A leucine on one of the target's loops lies at the heart of this site, where both CDR2 and CDR3 of a nanobody meet it. The target is the molybdopterin synthase sulfur carrier subunit from Chitinophagaceae. All structures and outcomes here are computed rather than measured, with each effect judged by comparing predicted interfaces.

Target sequence: MQSFFRVKGQMMETTILFFGQLTDITGKSSIVFDTTGIQDTDQLKEKLYETYPALRNSKYIIAIDKELIAQAGKIKPGATIAFLPPFSGG

Starting nanobody: QVQLQESGGGLVQAGGSLRLSCAASERLSSLAVMGWFRQGPGKEREFAAAIALRIDIRYYADSVKGRFTISRDNDKNTVYLQMNSLKPDDTAVYYCAASLRLRSWELDRESQYDYWGQGTQVTVSS

Predicted structure:
């Protein structure tokens, strides 16, 4: 058994988009993130904070596959997840 | 000024489908957000669905999620509301609304929207 991909069979990667000032924290507008074993957006946030600690103290909302969510949402294979900063006043 | 014209309302049996259209007098690229609100008999107007047009982000009220789909056709300056699995409780006048600016991600607030259509009646019989 050589390839860990073949053993896992269920490797999951998620495209994550960062908008507005959130890109100042991540340095990127898009990443491909290993979400194997991550089932929802709350778990995703905690993993992202390990890489981008300043994100924990930022305000944002989340969309999954172009749909805004109000609470934690499930992450399906192939999902795209967007982090959207709140609008600034005026 | 943005003018909005709804169409596609009518009478349908429970379990049926309807597609509402909202034609805008402006190109959709000039609008930040369009949404659908509805007012049932004896009720206050409530949010149904919206689309933040510039980044193609959608939001739905819990009562319609999974049954209604908002979409757009830029060439026709039109936003649609596809309504499936209709229930008698979906009976309402459906209003299209729009704004040139997105003030916040609270797409479900009436104060987000500056322009409103005249409404189209949807009646779902049991």
């Amino acid at each position: 058994m050589q390839s860990f991909f073949r053993v896992k069979g269920q490797m999951m990667e998620t495209t994550i988009l960062f908008f507005g000032q959130l890109t100042d924290i991540t340095g990127k507008s898009s990443i491909v993130f290993d979400t194997t074993g991550i089932q929802d957006t709350d778990q995703l946030k905690e993993k992202l904070y390990e890489t981008y600690p300043a994100l924990r103290n930022s305000k944002y909302i989340i969309a999954i596959d172009k749909e805004l969510i109000a609470q934690a949402g499930k992450i399906k294979p192939g999902a795209t997840i967007a982090f959207l900063p709140p609008f600034s006043g005026g | 000024q943005v003018q909005l014209q709804e169409s596609g309302g009518g009478l349908v049996q429970a379990g049926g489908s309807l597609r509402l259209s909202c034609a805008a007098s402006e190109r959709l690229s000039s609008l930040a957000v369009m949404g659908w609100f509805r007012q049932g008999p004896g009720k206050e107007r409530e949010f149904a669905a919206a689309i933040a047009l510039r980044i193609d982000i959608r939001y739905y009220a819990d009562s319609v999620k999974g049954r209604f789909t908002i979409s757009r056709d830029n060439d026709k300056n039109t936003v649609y509301l596809q309504m499936n699995s209709l229930k008698p409780d979906d009976t309402a006048v459906y209003y299209c609304a729009a704004s040139l600016r997105l003030r916040s991600w609270e797409l479900d607030r009436e104060s987000q929207y500056d322009y409103w259509g005249q409404g189209t009646q949807v009646t779902v019989s049991s």

Numbering runs sequentially along each chain and follows no antibody scheme. At the start, the binder's CDR2 lies along the target's Lys66, Glu67 and Leu68, with Arg58 making backbone hydrogen bonds, Asp56 forming a salt bridge, and Ile57 and Tyr59 packing alongside. From CDR3, Trp105 covers the target's Ile61, Leu84 and Phe87, flanked by Leu102 and Leu107. Every replacement below is in the binder.

## Variant 1

The first variant tries histidine in place of Ile57, tryptophan in place of Arg58 and isoleucine in place of Leu102; predicted binding drops sharply. The model cannot place it reliably, so its contacts are unknown. Ile57 normally fits against the target's Ala63, Lys66 and Leu68, a largely nonpolar niche that may suit a polar ring poorly.

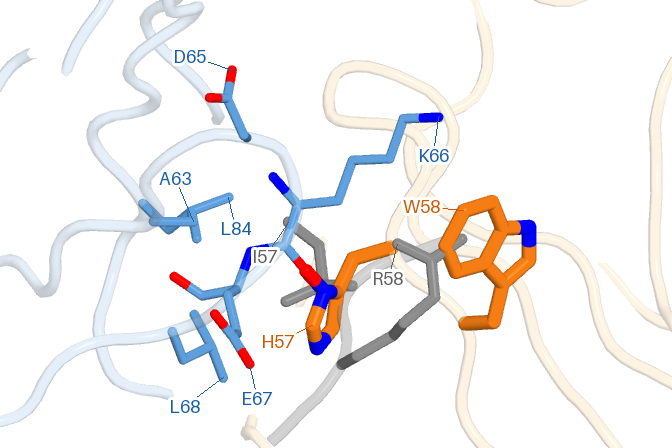
Histidine at 57 and tryptophan at 58 near the target's Ala63, Lys66 and Leu68, with old side chains gray, new ones orange and target residues blue. Each close-up shows one of several predicted models, with close polar atoms joined by dashes; the description keeps to bonds found in a majority of the models.

## Variant 2

The binder is altered by isoleucine in place of Leu102 and leucine in place of Trp105. Its predicted grip is greatly loosened, and no dependable pose emerges. Trp105 both covers a hydrophobic patch and hydrogen-bonds to the backbone of the target's Pro85. Leucine has neither that breadth nor a side-chain donor, which plausibly contributes.

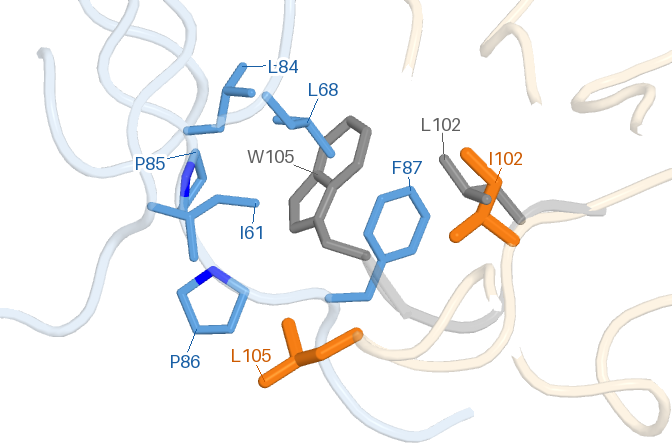
Leucine at 105 and isoleucine at 102, laid onto the earlier pose near the target's Ile61, Leu84, Pro85 and Phe87.

## Variant 3

With leucine in place of Ile57 and valine in place of Tyr59, this binder is predicted to grip far worse. Its position on the target is uncertain. Both original residues rest on the target's Leu68, and both replacements are hydrophobic, so shape and reach probably matter as well as nonpolar character.

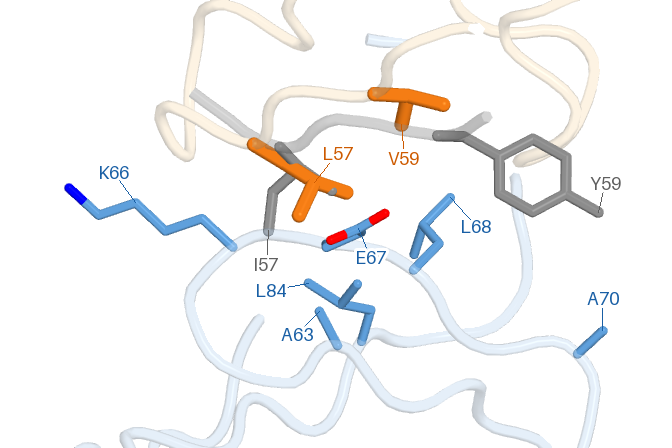
Leucine at 57 and valine at 59 near the target's Ala63, Lys66 and Leu68.

## Variant 4

Next come tyrosine in place of Arg58 and alanine in place of Ser104; binding drops, per the model. Tyr58 keeps the backbone hydrogen bonds to the target's Lys66 and Leu68 and adds packing on Lys66, while position 104 still only grazes the target's Phe87. However, the binder's Asp56 loses its salt bridge to Lys66, which may outweigh the added packing.

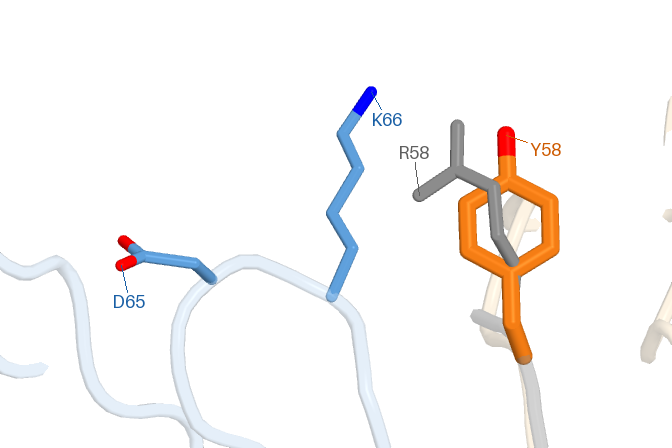
Tyrosine at 58 beside the target's Asp65 and Lys66.

## Variant 5

This variant takes phenylalanine in place of Leu102 and isoleucine in place of Leu107. Its modelled hold becomes much weaker, with no trustworthy pose. The original leucines lean on the target's Phe87 and Leu68, respectively. A larger ring or a shifted branch could spoil that fit, but the effects cannot be separated.

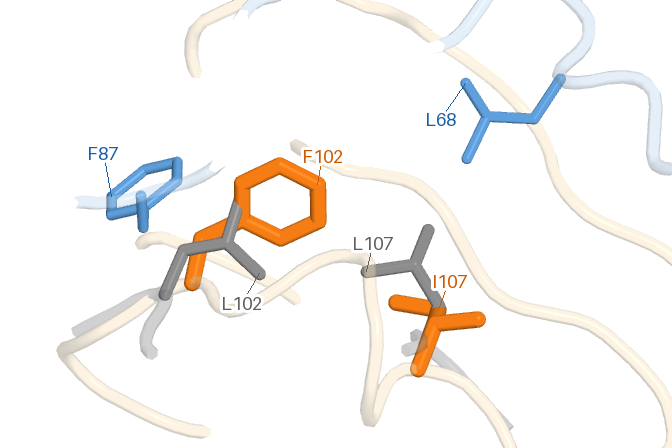
Phenylalanine at 102 and isoleucine at 107, laid onto the earlier pose near the target's Leu68 and Phe87.

## Variant 6

With leucine in place of Ile55 and arginine in place of Glu106, the binder is predicted to grip better. Leu55 brushes the target's Phe19 and Leu84, as isoleucine does, and now Lys66 too. Position 106 makes no lasting contact either way.

The gains appear elsewhere: Ile57 packs on the target's Leu84, Trp105 reaches the target's Leu68, and the binder's Lys65 forms a salt bridge with the target's Glu67. Some packing fades, including that of Leu102, but the binder may be seated better overall. Both replacements are carried forward into the best design so far.

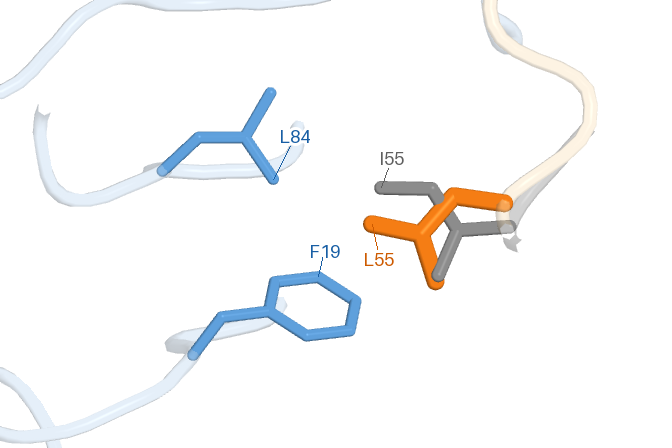
Leucine at 55 near the target's Phe19 and Leu84.

## Variant 7

Alanine is tried in place of Leu55, with lysine in place of Tyr59 and alanine in place of Leu102; predicted binding falls steeply. Ala55 loses touch with the target, although Lys59 still lies on the target's Leu68, Ala102 packs on its Phe87 and Ile57 regains its Ala63. Smaller side chains and a charge beside a leucine may leave less hydrophobic surface buried.

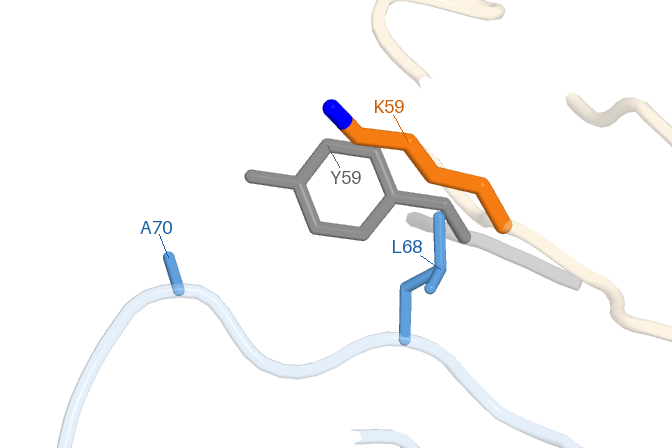
Lysine at 59 near the target's Leu68 and Ala70.

## Variant 8

The binder receives serine in place of Arg58 and arginine in place of Ser104. Its computed grip is thereby much loosened. Ser58 preserves the backbone hydrogen bonds, Arg104 packs on the target's Phe87, and Ile57 picks up the target's Ala63. These contacts do not explain the loss.

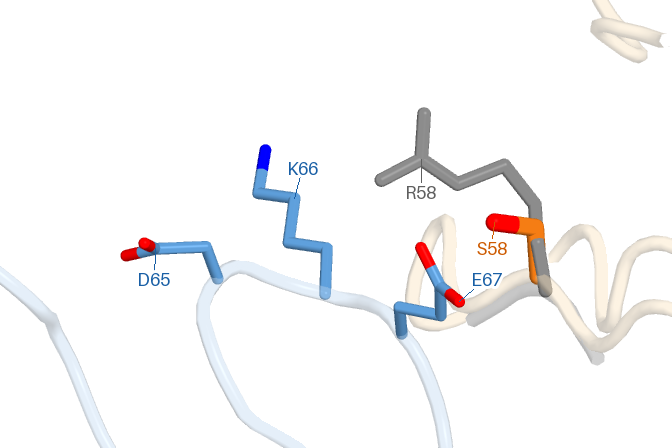
Serine at 58 beside the target's Asp65, Lys66 and Glu67.

## Variant 9

With tryptophan in place of Ile57, phenylalanine in place of Arg103 and glutamate in place of Trp105, the binder is expected to hold far less well. The model settles on no convincing arrangement. Tryptophan may crowd the niche at 57, while glutamate would bring a charge to the target's hydrophobic Ile61, Leu68 and Leu84. Arg103 only skims the target's Phe87 to begin with.

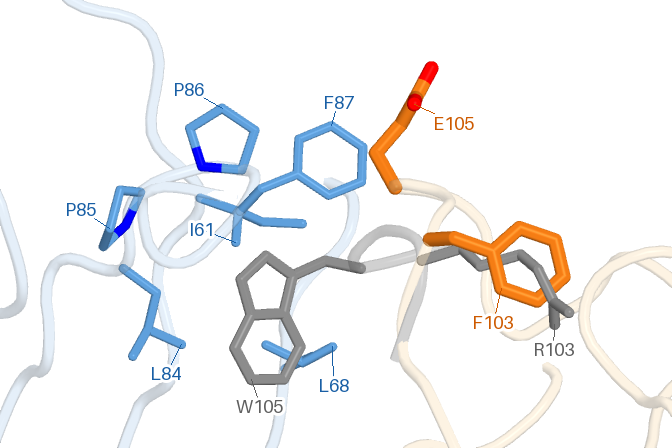
Glutamate at 105 and phenylalanine at 103, laid onto the earlier pose near the target's Ile61, Leu84 and Phe87.

## Variant 10

Here we have aspartate in place of Ile57 and phenylalanine in place of Arg103; modelled binding drops heavily. Although Trp105 is intact, there is again no reliable pose. Aspartate would have to shed water to sit against the target's Leu68 and Leu84, a likely cost, though Phe103 may also play a part.

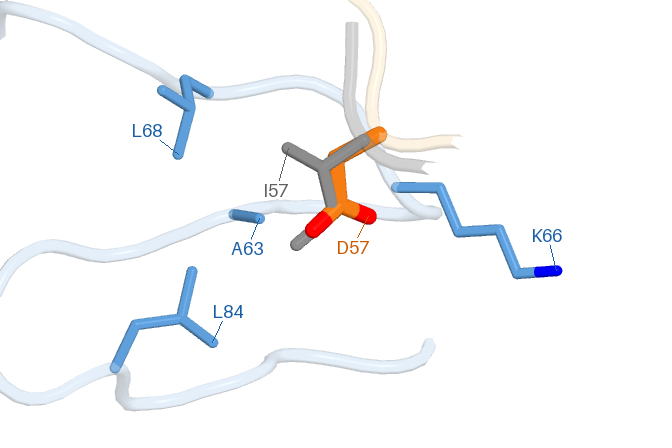
Aspartate at 57, laid onto the earlier pose near the target's Lys66, Leu68 and Leu84.

## Variant 11

The binder is changed by tyrosine in place of Arg58 and tryptophan in place of Tyr59. Its predicted grip slackens greatly. Tyr58 retains the backbone bonds and packs on the target's Lys66, while Trp59 spreads from the target's Leu68 onto Ile69 and Ala70. The contacts offer no reason for the decline, so broader contact alone is a poor guide.

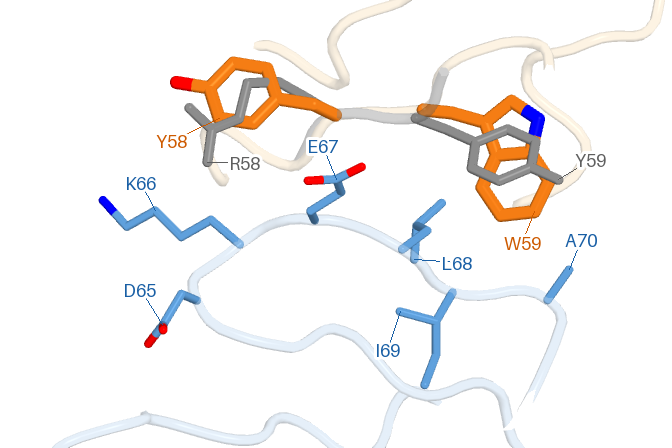
Tyrosine at 58 and tryptophan at 59 along the target's Lys66, Leu68, Ile69 and Ala70.

## Variant 12

With glutamate in place of Leu55, tryptophan in place of Arg58 and glutamine in place of Tyr59, the binder is predicted to grip much worse. Trp58 keeps the backbone bonds and packs on the target's Lys66 and Glu67. But Glu55 leaves the target's Phe19 and Leu84, merely grazing Phe87, and Gln59 hardly reaches the target's Leu68. These polar side chains seem to give up useful nonpolar contact.

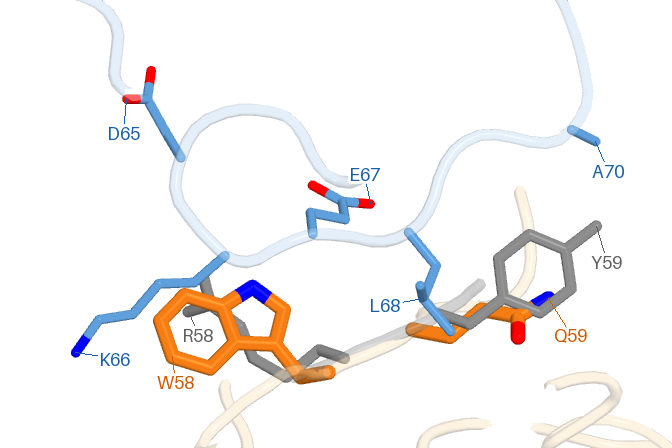
Tryptophan at 58 and glutamine at 59 near the target's Lys66, Glu67 and Leu68.

## Variant 13

This variant tries serine in place of Asp56 and phenylalanine in place of Leu107; binding falls, according to the model. Phe107 packs on the target's Leu68 as leucine does, whereas neutral Ser56 cannot form the salt bridge and only brushes the target's Lys66. The missing charge pair is the likelier cause, echoing variant 4.

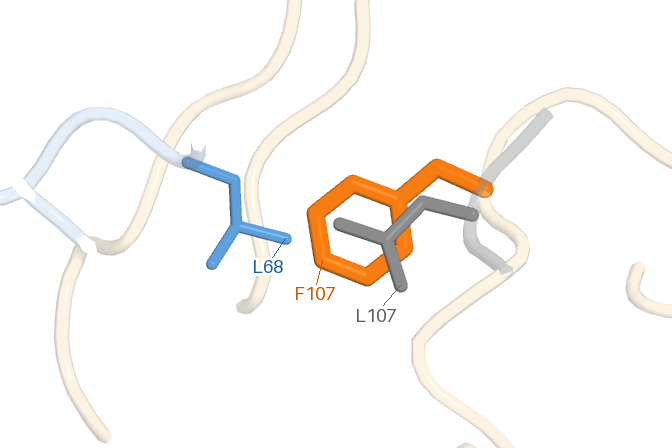
Phenylalanine at 107 beside the target's Leu68.

## Variant 14

The binder takes methionine in place of Ile57, asparagine in place of Arg58 and lysine in place of Arg103. Its expected grip is greatly weakened, and its placement is unresolved. Methionine is hydrophobic but unbranched and flexible, so it may fill the space by the target's Lys66, Leu68 and Leu84 less snugly. The accompanying replacements leave that uncertain.

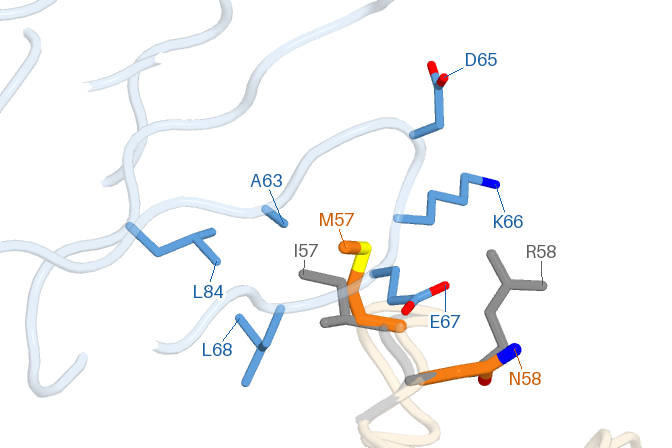
Methionine at 57 and asparagine at 58, laid onto the earlier pose near the target's Lys66, Leu68 and Leu84.

## Variant 15

With isoleucine in place of Leu31, glycine in place of Ala32 and glutamate in place of Arg54, the binder is predicted to grip better. None of these positions, in CDR1 and CDR2, touches the target consistently before or after, so any effect is probably indirect, through loop shape or charge.

In this design Leu55 packs on the target's Phe19, and Arg58 adds a hydrogen bond to the backbone of the target's Asp65. All three replacements are kept, making this the best design so far.

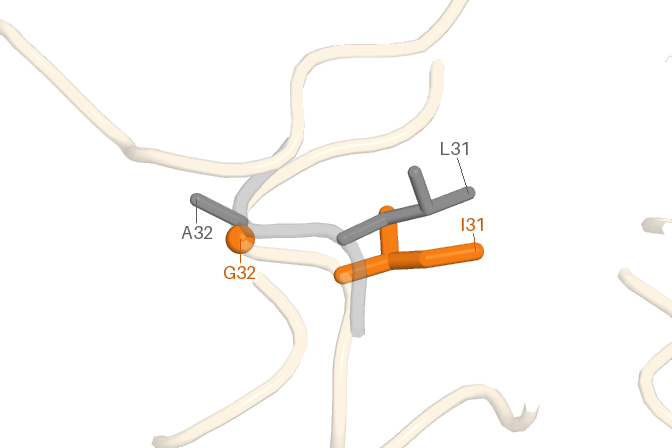
Isoleucine at 31 and glycine at 32, with no target residue close enough to be drawn.

## Variant 16

Glutamate is tried in place of Leu55 and aspartate in place of Arg58; predicted binding drops steeply. No credible pose is found. Glutamate is a poor partner for the ring of the target's Phe19, and aspartate reverses the charge near the target's acidic Asp65 and Glu67. Either mismatch could contribute.

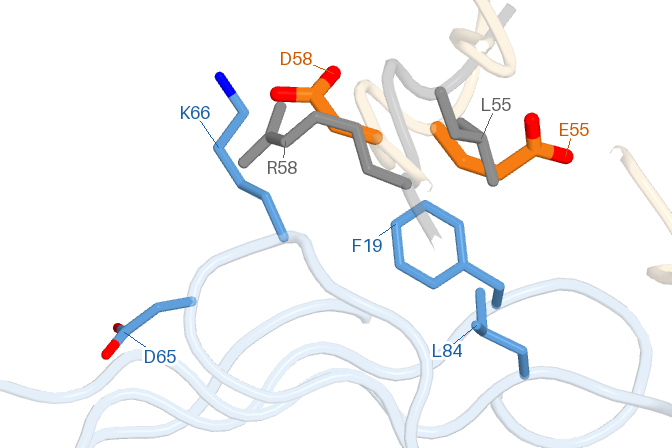
Aspartate at 58 and glutamate at 55 near the target's Phe19, Asp65 and Lys66.

## Variant 17

The binder is altered by leucine in place of Ile57 and threonine in place of Leu107. Its modelled grip is much loosened, and the model cannot dock it with confidence. Both original residues bear on the target's Leu68. Moving the branch at 57 and making 107 shorter and more polar may undermine that packing from both sides.

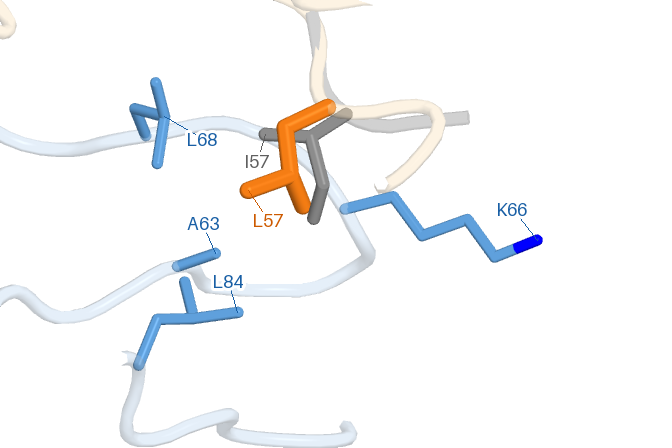
Leucine at 57 near the target's Ala63, Lys66, Leu68 and Leu84.

## What this target wants

The best design overall is variant 15, which carries Ile31, Gly32, Glu54, Leu55 and Arg106. It is predicted to bind far better than the starting nanobody, with moderate confidence in the modelled interface.

Final sequence: QVQLQESGGGLVQAGGSLRLSCAASERLSSIGVMGWFRQGPGKEREFAAAIALELDIRYYADSVKGRFTISRDNDKNTVYLQMNSLKPDDTAVYYCAASLRLRSWRLDRESQYDYWGQGTQVTVSS

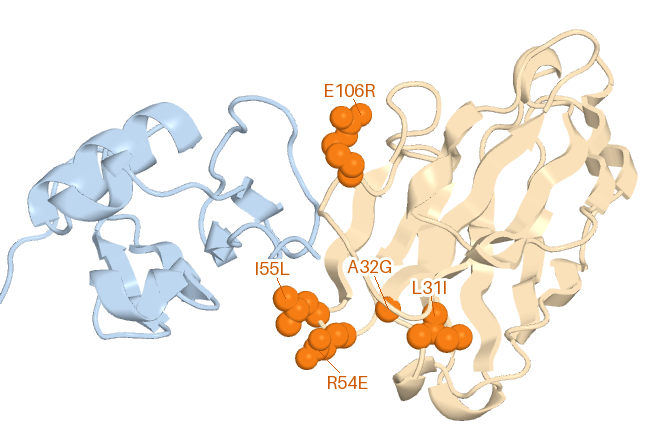
The final complex, with the target pale blue, the binder pale orange and side chains that differ from the start shown as orange spheres.

The predictions favor a CDR2 that pairs its backbone with the target's Lys66 and Leu68. They prefer arginine at 58, even though several other residues keep that pairing, and an acidic residue at 56 to bridge to the target's Lys66. Around the target's Leu68 they favor closely fitting side chains: isoleucine at 57, tyrosine at 59 and leucine at 107. Every variant that replaces Ile57, even conservatively, lacks a reliable pose.

At 105 they favor tryptophan, whose broad ring covers the target's Ile61, Leu68, Leu84 and Phe87 while it hydrogen-bonds to the Pro85 backbone. At the margins, leucine at 55 suits the target's Phe19, leucine at 102 its Phe87, and the framework's Tyr60 rests on its Glu67.

Because replacements always come in groups, each of these preferences is an inference. Together, the predictions argue against putting charge on the hydrophobic patch, giving up the salt bridge or adding bulk merely to gain contact. They favor preserving the central contacts and adjusting the loop positions around them.